Target, a DUF2249 domain-containing protein from Actinomycetes: MTLYDPHAAADTDEFDVRKIPKSQRHPMIFARFDELAAGESFVLVNSHDPIHLREEFARDRPGTYDWRYLQGSTSDRLWRIRIVRITEP

Starting nanobody: QVQLQESGGGLVQPGGSLRLSCAASGSISSMNVLGWYRQDPGKGRELVALIFSDGTLVYAGSVKGRFTISRDNAKNTVYLEMSSLKPEDTAVYYCNAKRQIAPRVYDDFWGQGTQVTVSS

This is the structural model for those sequences.
């Protein structure tokens, strides 16, 4: 269990997948997205640029989301992406 | 409790412009996201535009390039600048503010709406 840091999560609803087994990440991310109402979002936190996940969103949920890189550093192994639900589920 | 009041709606011709304002009774600087939604009679409410506390702007595809959302924290006001208006933009426009109070839990504040009608 990771120690909770309220200041690290104070401005965003972060969904950090770095400690989730890789095979479970994409299903859990889509489940989280599918719970959103229009205008709601979360911030995906990952150790690398999630290019394949982005491709899956474009293929499997077209027109429903906005994908916005907030932070991306290969050297720091930190990538933060805001994923916003645009349409009602 | 934050109260939101929209103004600036009206009747305009196609191609015209309007600026909507949303005055808040309290600070909007604590809000995680501010937005505009719209609703046609008999249909569901749809997202128009969002502005997040981190500066991220999001628009519905149908309004991108024509509408601009902005905020003035000193005046506790959210704006929607609308240009190149089309008849399909006719709707009641609602201001919305969300404040996160716990993970995945938000206070959700809505205005009463302002009518925009685009007709020749």
């Amino acid at each position: 269990m990771t120690l909770y840091d309220p200041h690290a999560a104070a401005d965003t609803d972060e969904f950090d997948v770095r400690k989730i087994p890789k095979s479970q990440r994409h299903p859990m991310i889509f489940a989280r997205f599918d719970e959103l109402a229009a205008g709601e979002s979360f911030v995906l936190v990952n150790s690398h640029d999630p290019i394949h996940l982005r491709e899956e969103f474009a293929r499997d949920r077209p027109g429903t989301y906005d994908w916005r890189y907030l932070q991306g550093s290969t050297s720091d192994r930190l990538w933060r992406i805001r994923i916003v639900r645009i349409t009602e589920p | 409790q934050v109260q939101l009041q929209e103004s600036g709606g009206g009747l305009v011709q196609p191609g015209g412009s309007l600026r909507l304002s949303c005055a808040a009774s309290g600070s909007i600087s604590s809000m995680n996201v501010l937005g505009w939604y719209r609703q046609d009679p008999g249909k569901g409410r749809e997202l128009v535009a969002l502005i997040f506390s981190d500066g991220t702007l999001v628009y519905a595809g149908s309004v991108k390039g024509r509408f601009t959302i902005s905020r003035d924290n000193a005046k506790n006001t959210v704006y929607l600048e609308m240009s190149s208006l089309k008849p399909e933009d006719t709707a009641v426009y609602y201001c919305n503010a969300k404040r996160q109070i716990a993970p995945r839990v938000y206070d959700d504040f809505w205005g009463q709406g302002t009518q925009v009608t685009v007709s020749s």

The site covered the target's strand residues G39 to S41, D66, R68, R82 and V84, loop residues including T12, D13, A38 and I86, and helical residues including A10, D11, R32 and E35. The nanobody met the strands mainly with CDR2, reached R32 and E35 with CDR3, and touched A38 and I86 with its framework. Numbering ran sequentially along each chain, without an antibody scheme. Every structure and binding effect described here was computed, not measured.

The first mutant changed Q to R at position 100 and D to E at position 107, both in CDR3. Q100 had only grazed the target's D11, T12 and D13, and D107 had no stable contact. The pair came out ahead in the prediction and became the running best. R100 lay against the target's T12 and hydrogen-bonded to it, while E107 stayed out of contact. A long, positive side chain plausibly suited this acidic stretch, though this mutant could not separate the mutations.

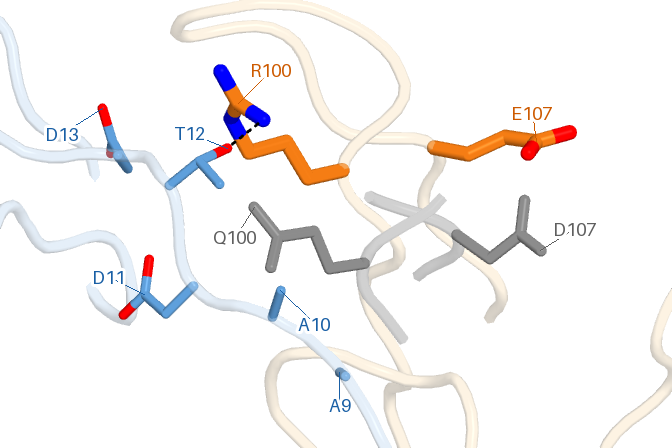
Q100R and D107E with target residues A9 to D13, with old side chains in gray, new ones in orange and target residues in blue. Dashes in these pictures mark polar contacts in a single prediction; the text follows the consensus of the predictions, so the two can differ.

Next came G to P at position 55, a CDR2 residue with no lasting hold on the target. Predicted binding was essentially unchanged, and the mutation was not kept. Proline made no steady contact either, while the binder's D54 gained contact with the target's L70 and R100 lost its hydrogen bond to T12.

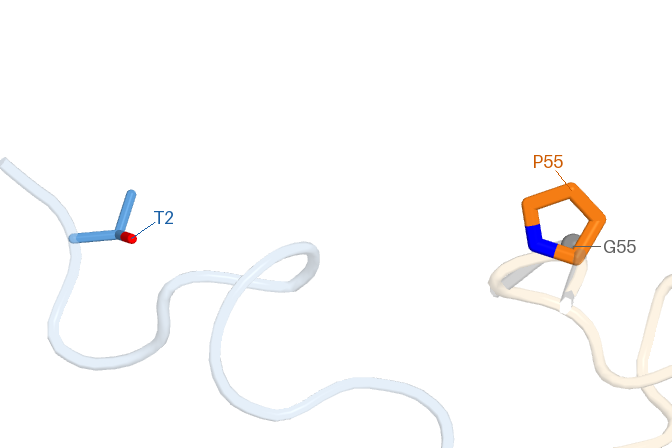
G55P with target residue T2.

L to H at position 50 was paired with S to N at position 53, both in CDR2. L50 had rested on the target's G39, and S53 had no regular partner. The calculation strongly disfavored this mutant and could not place it reliably on the target. A polar ring may have fitted poorly against G39, but neither mutation could be singled out.

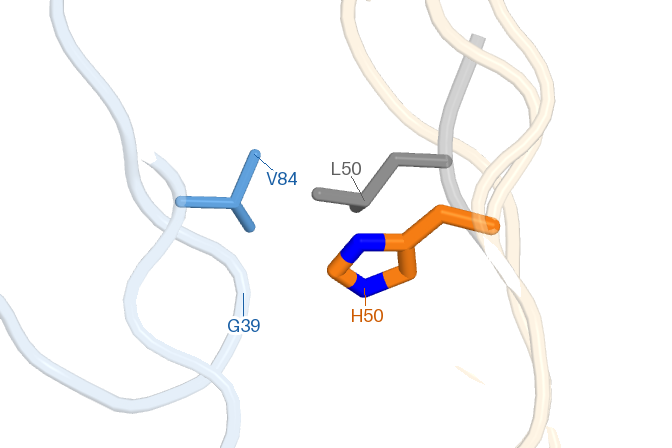
L50H with target residues G39 and V84.

Another CDR2 mutant combined F to E at position 52 with D to W at position 54. F52 had lain against the target's S41, R82 and V84, and D54 had formed a salt bridge with R82. It was a far poorer predicted binder. The nanobody shifted, leaving E52 touching only V84, while W54 leaned on R82 and made a backbone hydrogen bond to R68. The binder's L57 lost its own bond to R68. New contacts elsewhere apparently could not replace the salt bridge and the phenyl ring's packing.

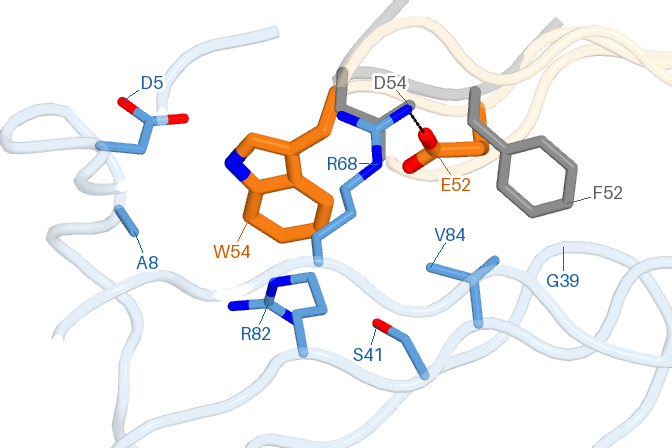
F52E and D54W with target residues including S41, R68, R82 and V84, with the old binder laid onto the new pose.

S to N at position 30 in CDR1 was tested with F to W at position 52. S30 had no persistent contact, whereas F52 sat against the target's S41, R82 and V84. This mutant fell far behind in the prediction. N30 stayed out of contact, and W52 kept the old partners and added E40. The contacts did not explain the loss, although the larger ring may have been crowded.

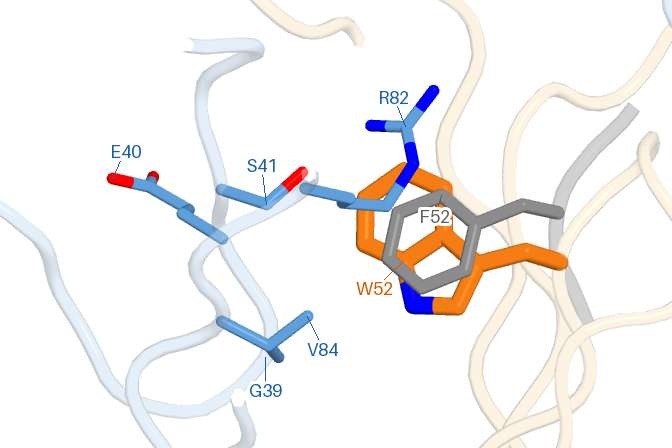
F52W with target residues G39, E40, S41, R82 and V84.

D to Y at position 54, on its own, replaced the aspartate paired with the target's R82. It was predicted to weaken binding greatly. Y54 still touched R82, but the pose moved and the binder's F52 left S41. CDR3 picked up contacts with the target's D13, E40 and S41, which seemingly did not compensate for the missing charge pair.

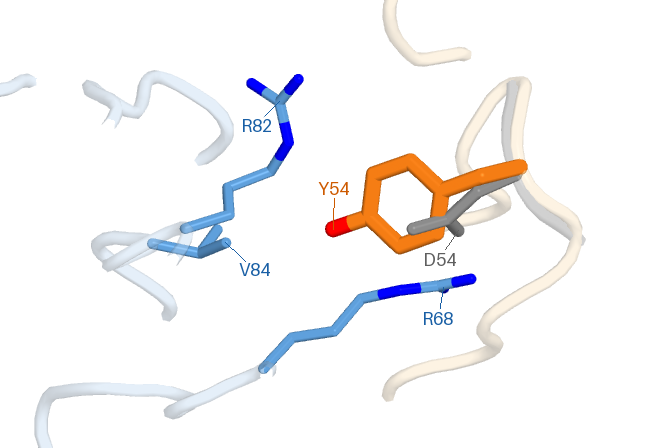
D54Y with target residues R68, R82 and V84, with the old binder laid onto the new pose.

In CDR3, R to Y at position 100 was combined with R to N at position 104. R100 had hydrogen-bonded to the target's T12. R104 had formed a salt bridge with E35 while pressing against the like-charged R32. The mutant was disfavored by the calculation. In a shifted pose, Y100 touched T12 and D13 without the hydrogen bond, and N104 hydrogen-bonded to R32 but lacked the bridge to E35. Removing positive charges near acidic residues may have cost more than relieving the repulsion gained.

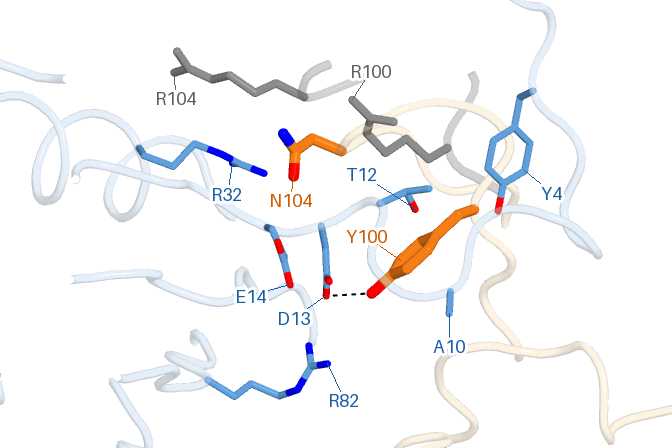
R100Y and R104N with target residues including T12, D13 and R32.

D to F at position 54 put a phenyl ring in place of the salt-bridge partner of the target's R82. The mutation was predicted to be severely damaging. F54 lay on R82, but as the nanobody moved, its F52 lost S41 and R82 and its V58 lost D66. Every aromatic residue tried here had fared badly, suggesting a need for negative charge, small size or both.

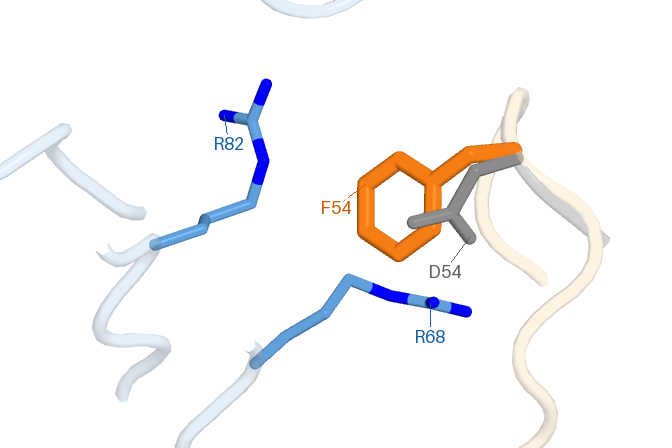
D54F with target residues R68 and R82, with the old binder laid onto the new pose.

F to H at position 52 exchanged the ring that sat against the target's S41, R82 and V84. This was predicted to strengthen binding, and the mutant became the running best, carrying H52, R100 and E107. H52 gave up S41 and V84 but both touched and hydrogen-bonded to R82. With a shift in pose, the binder's D54 and T56 also closed onto R82, and R100 traded its bond to T12 for one to the D11 backbone. A compact ring able to accept a hydrogen bond probably suited the arginine better than a purely nonpolar one.

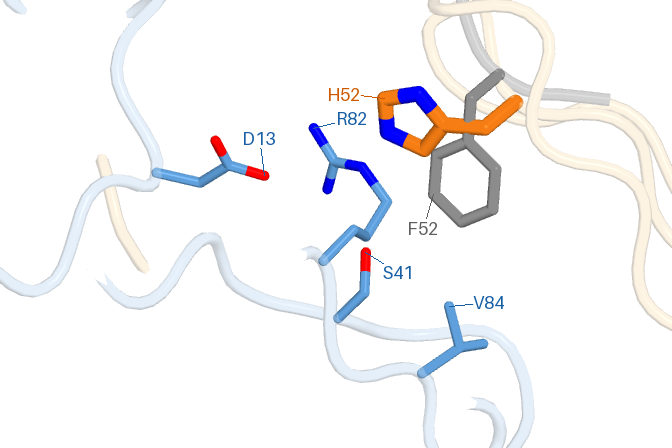
F52H with target residues D13, S41, R82 and V84.

R to Q at position 100 restored the starting residue where arginine had bonded to the target's D11 backbone and touched T12 and D13. The result was a poorer predicted binder than the running best. Q100 made only a hydrogen bond to T12. This isolated a benefit of arginine, likely from its reach and its charge near D11 and D13.

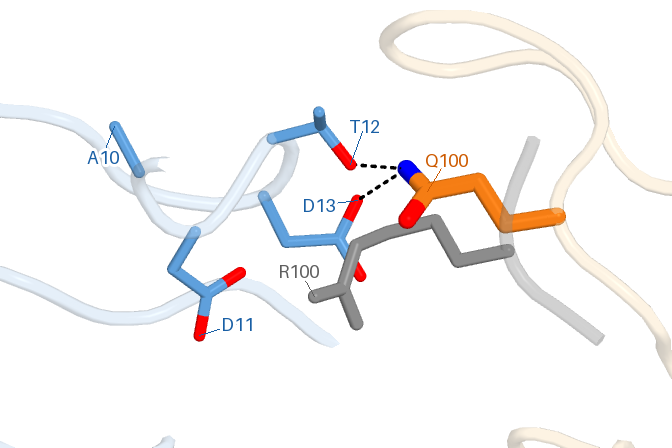
R100Q with target residues A10 to D13.

D to Y at position 54 was then joined by R to D at position 104. The old residues had formed salt bridges with the target's R82 and E35, respectively. The pair was predicted to weaken binding sharply, and no dependable pose emerged. Both bridges had been removed, and an aspartate near E35 could have been repelled, though Y54 alone had already been costly in the earlier background.

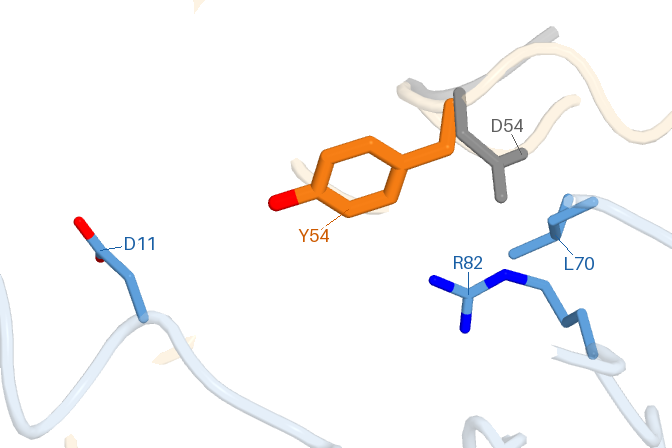
D54Y with target residues D11, L70 and R82, with the mutant laid onto the earlier design's pose.

H to F at position 52 and R to Q at position 100 were tried together. H52 had hydrogen-bonded to the target's R82, and R100 to the D11 backbone. This mutant came out behind in the prediction. F52 returned to S41, R82 and V84, Q100 bonded to T12, and the binder's D54 and T56 lost their close packing on R82. The result agreed with the single mutations at both positions.

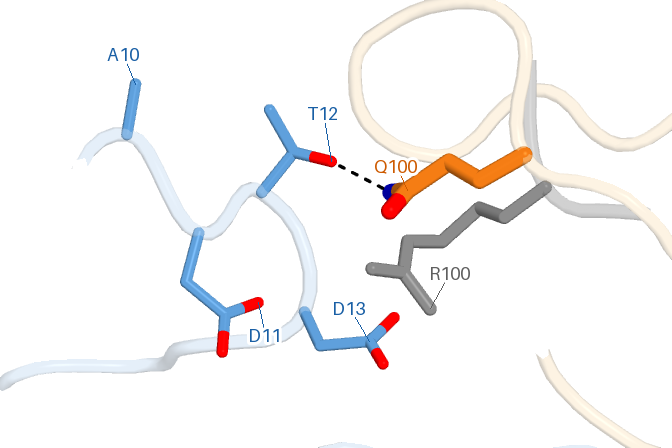
R100Q with target residues A10 to D13.

T to D at position 56 in CDR2 accompanied R to Y at position 104. T56 had touched the target's R68 and R82, while R104 had lain on R32 and paired with E35. The calculation heavily disfavored the combination. D56 formed salt bridges with both R68 and R82, but the binder's H52 lost its hydrogen bond to R82. Y104 touched D13 and R32, with no bridge to E35. Either loss might have outweighed the new charge pairs.

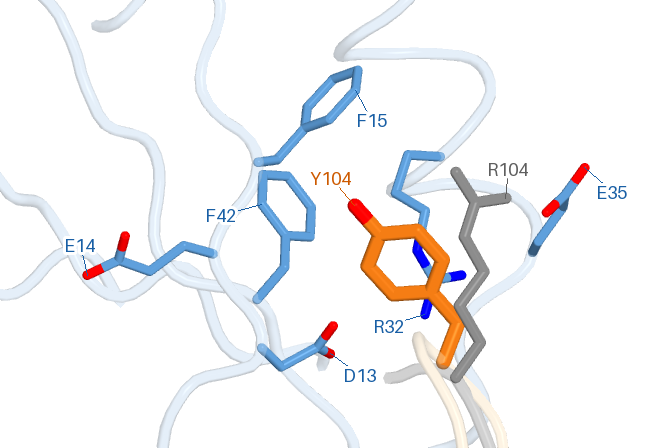
R104Y with target residues including D13, R32 and E35.

R to M at position 100 replaced the arginine that lay along the target's T12 and D13 and bonded to the D11 backbone. It was predicted to be damaging. M100 touched A10 and D13 without a hydrogen bond, and the binder's Y106 lost its bond to the S41 backbone. Length alone seemed insufficient without arginine's charged tip.

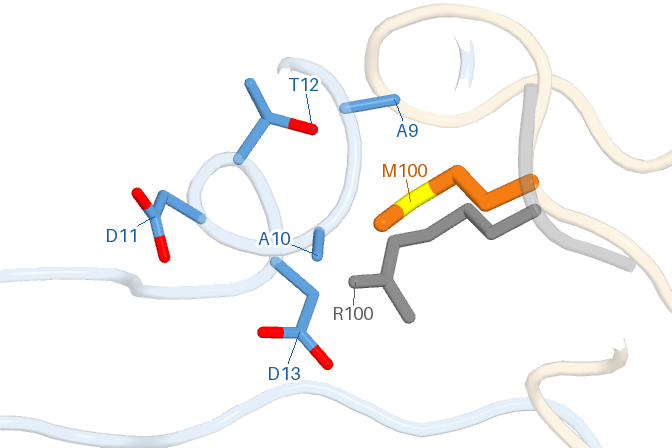
R100M with target residues A9 to D13.

L to F at position 50 enlarged the side chain resting on the target's G39. This mutant was a much poorer predicted binder. F50 kept G39 and added V84, so the contacts offered no clear explanation. A rigid ring may have fitted this spot less well than leucine, as the H50 mutant had also hinted.

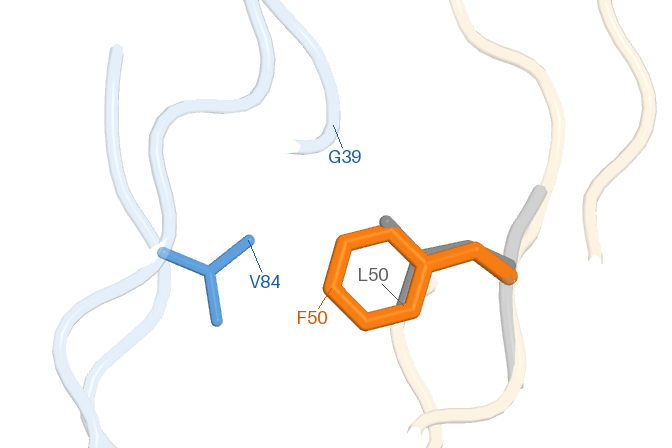
L50F with target residues G39 and V84.

H to F at position 52 was combined with A to G at position 102 in CDR3. H52 had hydrogen-bonded to the target's R82, and A102 had just brushed A10. The mutant trailed the running best in the prediction. F52 again touched S41, R82 and V84, and G102 had no stable contact. The binder's D54 and T56 packed less closely on R82, and V58 left V84. Losing histidine was the likelier cause, though glycine may also have loosened the loop.

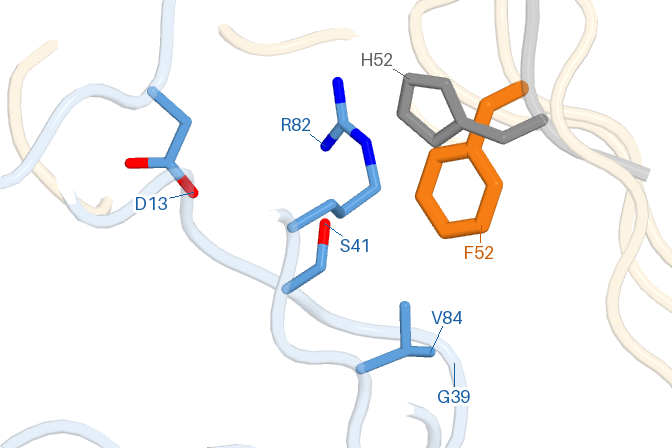
H52F with target residues D13, G39, S41, R82 and V84.

The best design overall carried F to H at position 52, Q to R at position 100 and D to E at position 107. It was a far better predicted binder than the start, with a confidently modelled interface.

Final nanobody: QVQLQESGGGLVQPGGSLRLSCAASGSISSMNVLGWYRQDPGKGRELVALIHSDGTLVYAGSVKGRFTISRDNAKNTVYLEMSSLKPEDTAVYYCNAKRRIAPRVYEDFWGQGTQVTVSS

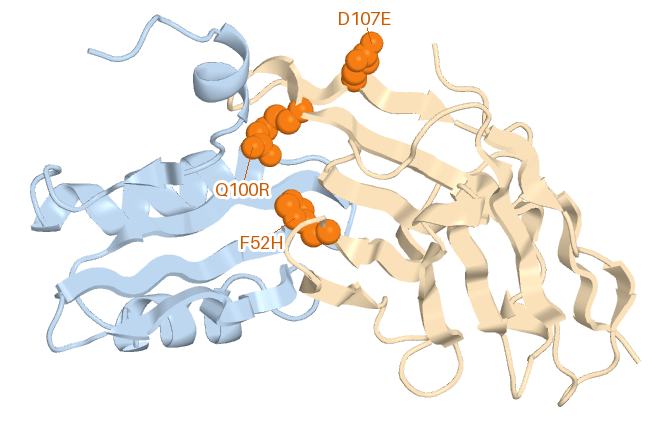
The final complex, with the target in pale blue, the binder in pale orange and the side chains that differ from the start as orange spheres.

The predictions favored small polar side chains around the target's R82: histidine at binder position 52 for a hydrogen bond and aspartate at 54 for a salt bridge, with T56 alongside. They favored arginine at 100 against the target's D11 to D13, and leucine at 50 over G39. Arginine at 104, paired with E35, also looked worth keeping, although it was never changed alone, and E107 had no demonstrated benefit of its own. The binder's Y37, L47, L57, V58, K98 and Y106 completed the interface but went untested. The calculation disfavored aromatic residues at 54, phenylalanine at 50, uncharged replacements at 100, and the mutants carrying tryptophan or glutamate at 52. Extra contacts from bulkier side chains did not translate into better predicted binding.